Q: The target is a KTSC domain-containing protein from Burkholderiaceae: MSKITEAEFSDAAKNNAIKHASVVRTDKGYLFVVELSWKEGLHTLYTFRNEPRTWASLDRMMNYFEKHDLNVSVITLQWKPKS

The starting antibody Fv is: VH: EVQLVESGGGLVQPGGSLRLSCAASGFTFSDEDMNWVRQAPGKGLEWVGEIRNIYLDYTTHYAESVKGRFTISRDDSKNSLYLQMNSLKTEDTAVYYCARAIATAVGGGFEPKSRLPWGQGTTVTVSS VL: DIVMTQTPLSLSVTPGQPASISCKSSQSLLQYKGHYSLNWVLQKPGQSPQRLIYELSKRDSGVPDRFSGSGSGTDFTLKISRVEAEDVGVYYCMQRVNGYTFGQGTKLEIK

Structure prediction before any mutation:
């Protein structure tokens, strides 16, 4: 998956440029995965330290999405099998 | 090496049905959007439809010319893509290709592909 | 559906000379922050199609820099600065705003 920064995500969310949003459970916590309206492929949030951002809880993720005015009608939860 | 191999083409009468398959290898199939594209004899390329990946909940979209008649499905456990074609018309005569959308992965998964890999195609002929 | 119209439909070029292919969409392909979901695809004789350009102007890996894409709004151009014999085939523009829609194709031949 390609990288998206918090600044890019916040700007895209404000401008309704996120086509789809998914939460993926991984061994390291929950990842946020997006499809952007103008870029090909899936993107995940990275921290400013250039690491994939993960959350330990869905409540913290939902609070983060509200802070950034995420405007999507559906957010899917993918329970990715260990492999 | 990424490979896509289509099969199941053949001769069928108008109003008939046919099911195409595409066997995939060399990439994480469940992470990829998959597409069917066709090319009628001596004509250009025409997109038939797509099925989204596991992260996008396997939703499907179709070109208007095939909507209601064609159904795309996938089986990620078999790395396989399918096209069920019903109520076939003579204008459905074409070579059918399966194609992946560009997928990206970080940290040792996929890199973005520079070329859209396409299979070699399977021929469907609809004639009476 | 978004209609994609290419001109010319056929082009015959002397090796080493430039070539230009025009593509026009029935509605704007402008996306967020001035980006466009427009691709160019080449089908060489006897081969499956391959993508050359994505997101308007980005070359896929292994595509020579003599290929360039540009445009805005509804008007787009693929340019080949110096045509080579290996460039023969049919070129398609393609939109990805809403599914895929291909242009009619432009056949490139060497004189």

Where do they meet?

A: VH covers a strand surface around target H20, V24 and E35, along with nearby L42. VL meets helical D11, A12 and N15 and the loop carrying W38 and E40. Binder residues are marked VH or VL and numbered sequentially along each chain; unmarked residues are the target's. All structures and binding changes here come from calculation, not measurement.

Q: The first step makes VL Y to T at position 32 and S to D at position 37. The tyrosine hydrogen-bonds to D11 and lies against A12, N15, A17 and W38; the serine grazes S37 and W38. What happens?

A: Predicted binding is greatly reduced, so the start remains the template, the best design so far. No reliable pose emerges, though losing the ring's broad contact is a plausible cause.

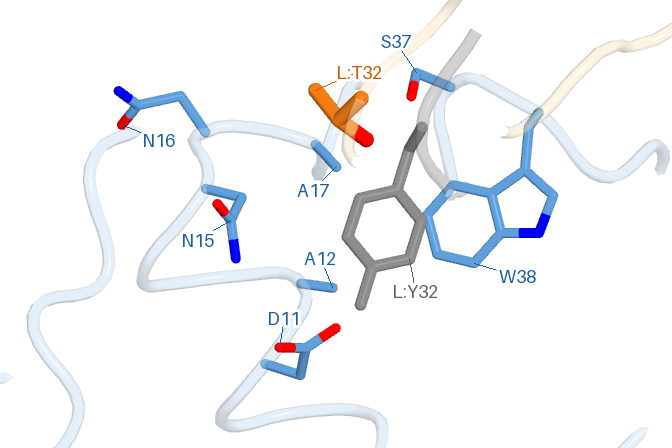
VL Y to T at position 32 near D11, N15 and W38, with the old side chain gray, the new one orange and target residues blue. The close-ups each come from a single predicted structure, whose polar contacts are dashed; the description keeps to bonds found in a majority of the models.

Q: What about VH T to F at position 104, which has no lasting contact, with VL E to Q at position 55, which hydrogen-bonds to the E40 backbone?

A: Predicted binding is essentially unchanged, and the template stays. Phenylalanine reaches E40 and G41, while glutamine bonds to the W38 backbone instead. Added contact need not bring a gain.

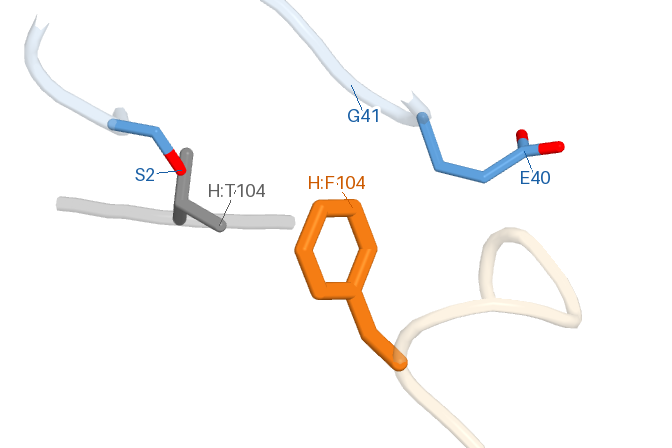
VH T to F at position 104 near S2, E40 and G41, with the old binder overlaid on the new pose.

Q: And VH D to G at position 57 with T to A at position 104? The aspartate only brushes Q78, and the threonine holds nothing steadily.

A: The pair is favored by the calculation and becomes the template. Contacts at both positions stay the same, leaving the gain unexplained.

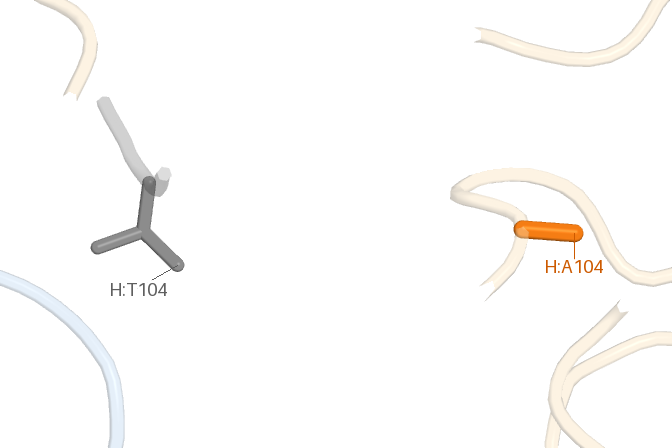
VH T to A at position 104, old binder overlaid on the new pose, with no target residue close enough to draw.

Q: Next come VH Y to W at position 55 and VL H to I at position 35. The tyrosine rests on M1, V24, V33 and L42, with a backbone hydrogen bond to S22; the histidine leans on W38.

A: This comes out behind in the prediction and is dropped. Tryptophan keeps most contacts but trades V33 for K80, and isoleucine still meets W38. The larger ring may fit this hydrophobic patch less well, though either mutation could be responsible.

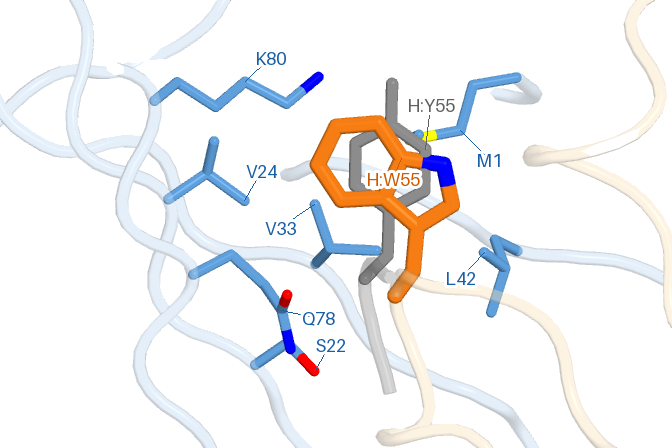
VH Y to W at position 55 among M1, V24, V33, L42 and K80.

Q: How does VH A to L at position 101 fare alone? The alanine has no stable target contact.

A: Predicted binding is improved, and the leucine joins the template. It makes no steady contact either, but VH I102 now meets E40, VH A103 forms a backbone hydrogen bond to E40, and VL Q31 touches S37. It may help by shaping CDR-H3.

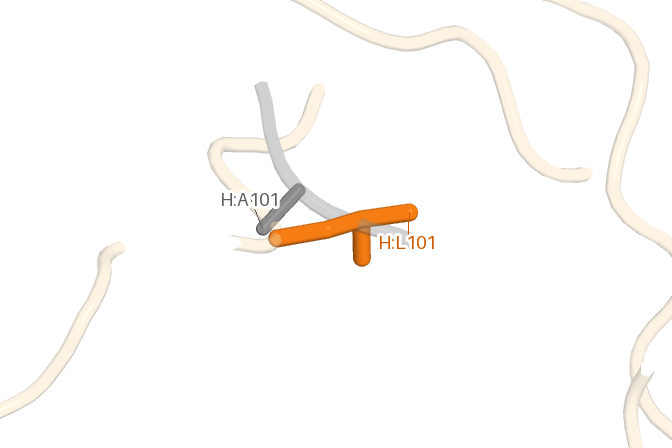
VH A to L at position 101, with no target residue near enough to show.

Q: Now take VH G to M at position 109 and VL E to W at position 55. The glycine skims M1; the glutamate contacts K39 and bonds to the E40 backbone.

A: They are predicted to destabilize the complex, so neither is kept. Methionine finds no steady partner. Tryptophan lies against W38 and K39 without the hydrogen bond, and VL Q31 loses S37 and W38. A looser hold on this loop may be the cost.

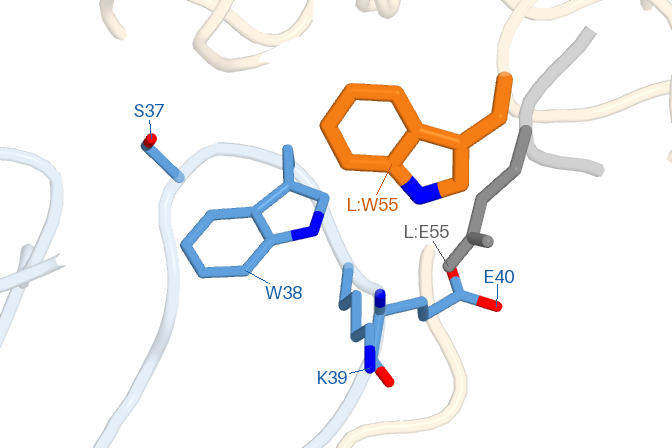
VL E to W at position 55 beside W38, K39 and E40.

Q: What of VH L to H at position 56 with VL H to F at position 35? The leucine sits against H20, E35 and L42, the histidine against W38.

A: The calculation strongly disfavors them, and the template stands. The new histidine keeps H20 and hydrogen-bonds to E35 but loses L42, while phenylalanine retains W38. A polar bond may be a poor substitute for hydrophobic contact, although the VL mutation could contribute.

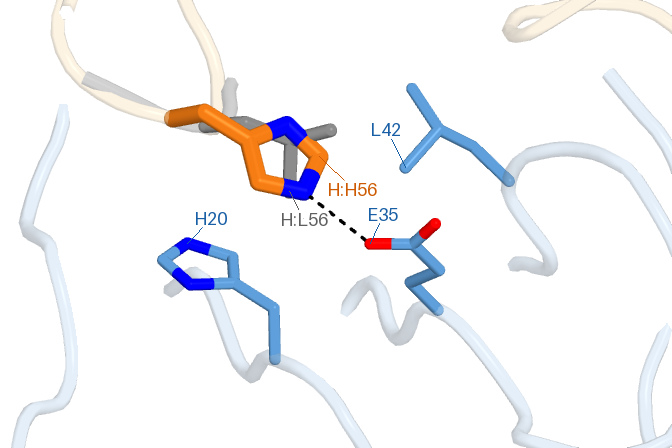
VH L to H at position 56 with H20, E35 and L42.

Q: Suppose VH takes A to T at position 104 and K to R at position 113. The alanine bonds backbone to backbone with L42; the lysine has no regular contact.

A: The step is predicted to be harmless but offers no gain, so it is not adopted. Threonine keeps the L42 bond, which needs no particular side chain, and arginine remains unengaged.

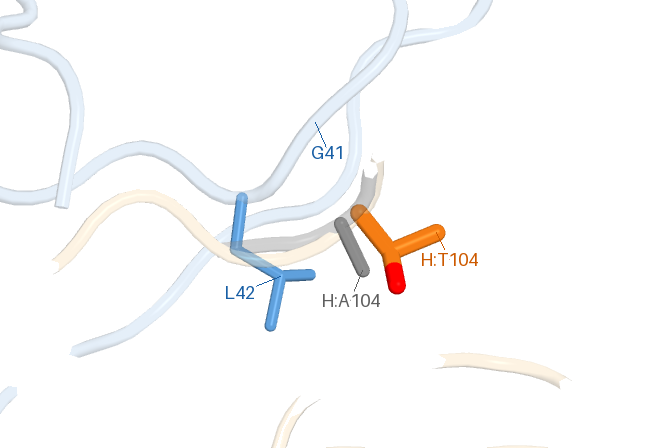
VH A to T at position 104 next to G41 and L42.

Q: And VH G to Q at position 57, which grazes Q78, with I to Y at position 102, which rests on E40?

A: It comes out about level, leaving the template as it is. Glutamine meets T76. Tyrosine contacts E35, E40 and G41, hydrogen-bonding to E35 and the G41 backbone. Those bonds may only repay the cost of taking polar groups out of water.

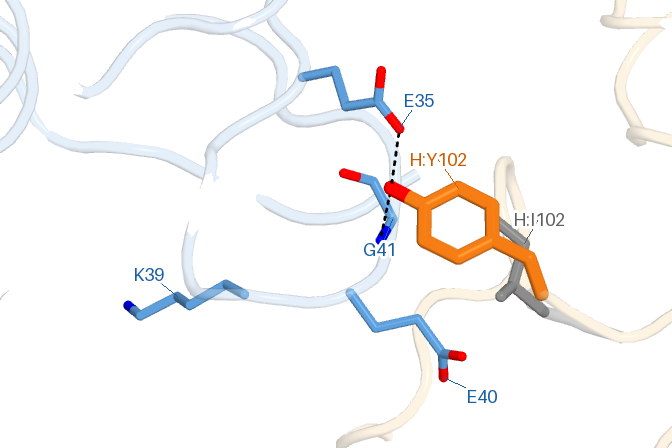
VH I to Y at position 102 near E35, E40 and G41.

Q: What follows from VH R to N at position 52 and G to I at position 108? The arginine forms a salt bridge with E35, and the glycine brushes M1.

A: Predicted binding is reduced, and both are set aside. Neither new residue holds the target, and acidic VH D33 now sits near E35. Losing the positive charge beside that glutamate is the likely problem.

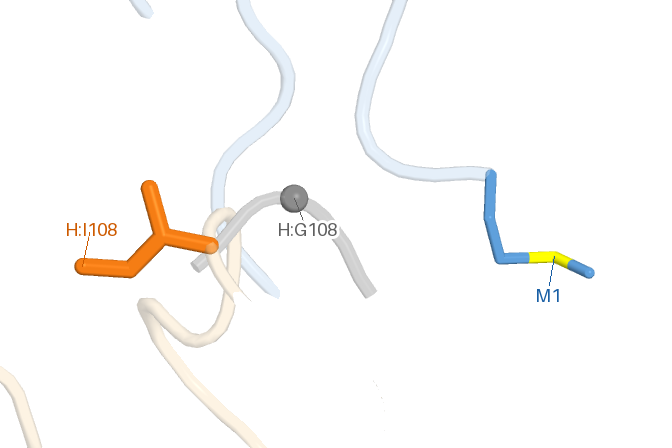
VH G to I at position 108 near M1.

Q: Consider VH N to W at position 53 and I to R at position 102. The asparagine lightly touches L42, and the isoleucine lies on E40.

A: This falls far behind the template in the prediction. Tryptophan settles on L42 and arginine meets E40 without a salt bridge, while VH Y55 loses L42 and VH L56 loses E35. The bulky ring may displace its neighbors, but its effect is not isolated.

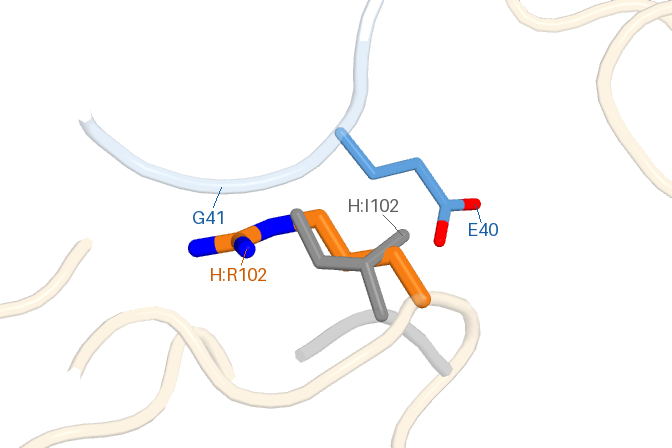
VH I to R at position 102 beside E40 and G41.

Q: How about VH A to L at position 105, where alanine just reaches M1?

A: Predicted binding hardly moves, so alanine stays. Leucine makes fuller contact with M1, but a possibly mobile chain end may offer little reward.

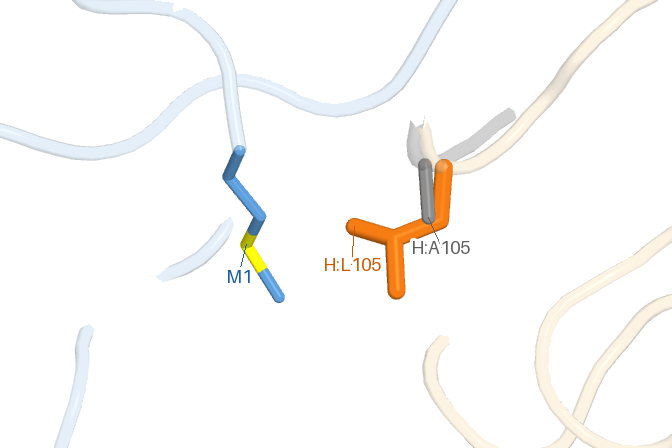
VH A to L at position 105 with M1.

Q: And VH G to F at position 109, another glancing contact with M1?

A: The calculation has no real preference, and glycine remains. The ring finds no lasting partner, suggesting that this position tolerates bulk without using it.

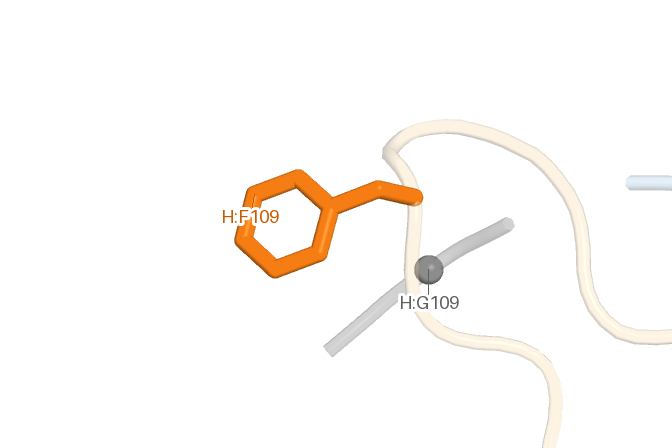
VH G to F at position 109, old binder overlaid on the new pose, with no target residue in drawing range.

Q: Next are VH L to T at position 56 and VL Y to D at position 32. The leucine contacts H20, E35 and L42; the tyrosine bonds to D11 and covers N15, A17 and W38.

A: The pair is predicted to be very harmful and is discarded. Threonine keeps only H20, and aspartate gives up the tyrosine's partners for a hydrogen bond and contact with S37. Both smaller, polar residues probably leave useful surface uncovered.

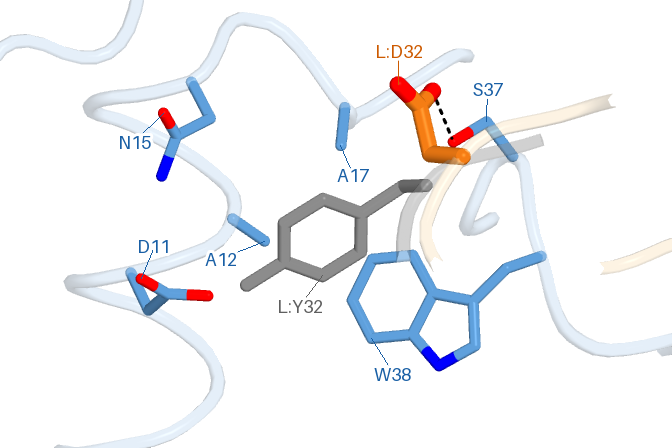
VL Y to D at position 32 near D11, N15, S37 and W38.

Q: What about VH A to M at position 104 and VL E to Y at position 55? The alanine has its backbone bond with L42; the glutamate touches K39 and bonds to the E40 backbone.

A: Together they are predicted to stabilize the complex, and both enter the template. Methionine keeps the backbone bond and lies across E35, G41 and L42. Tyrosine spans W38, K39 and E40 and bonds to the S37 backbone. Wider coverage and one less acid near E40 may help, though the credit cannot be divided.

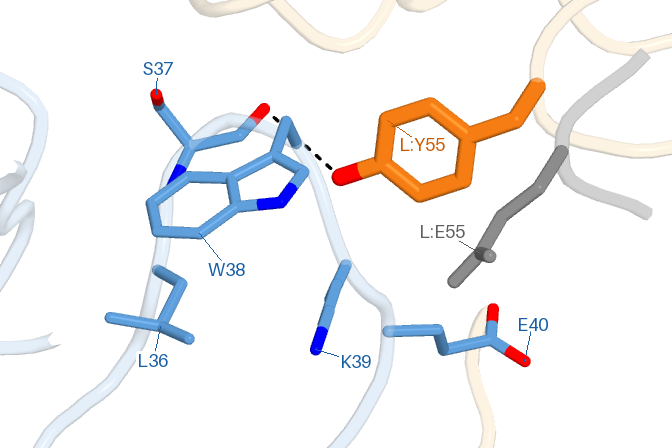
VL E to Y at position 55 along S37, W38, K39 and E40.

Q: Which design is best overall?

A: That last template: VH: EVQLVESGGGLVQPGGSLRLSCAASGFTFSDEDMNWVRQAPGKGLEWVGEIRNIYLGYTTHYAESVKGRFTISRDDSKNSLYLQMNSLKTEDTAVYYCARLIAMAVGGGFEPKSRLPWGQGTTVTVSS VL: DIVMTQTPLSLSVTPGQPASISCKSSQSLLQYKGHYSLNWVLQKPGQSPQRLIYYLSKRDSGVPDRFSGSGSGTDFTLKISRVEAEDVGVYYCMQRVNGYTFGQGTKLEIK

It carries VH G57, L101 and M104 and VL Y55. Its predicted binding is far better than the start's, with moderate confidence in the modelled interface.

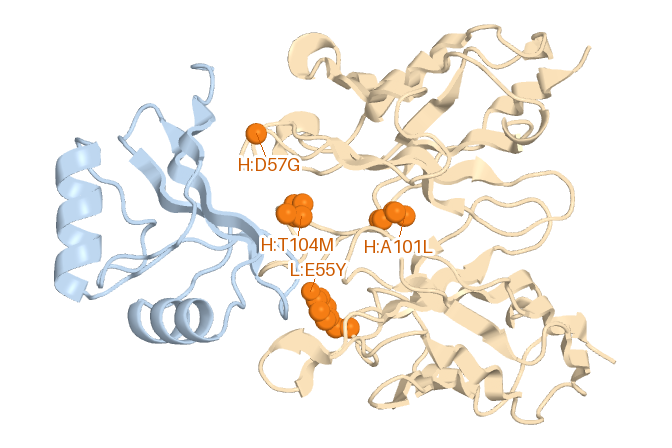
The final complex, with the target pale blue, the binder pale orange and side chains that differ from the start as orange spheres.

Q: So what does this target want from a binder?

A: The predictions favor hydrophobic cover around V24, V33 and L42, supplied by VH Y55 and L56, and an aromatic hydrogen-bond donor, VL Y32, between D11 and W38. They favor positive partners for the acids: VH R52 and VL R96 at E35, and VL R51 at E40. The loop from S37 to L42 suits close packing with backbone hydrogen bonds, as from VH M104 and VL Y55, with VH L101 apparently helping indirectly.

Judging from paired mutations, they disfavor small polar residues at VL 32, polar replacements at VH 56, losing VH R52, and tryptophan at VH 53, VH 55 or VL 55. Extra bulk near M1, at VH 105 or 109, brings no predicted gain.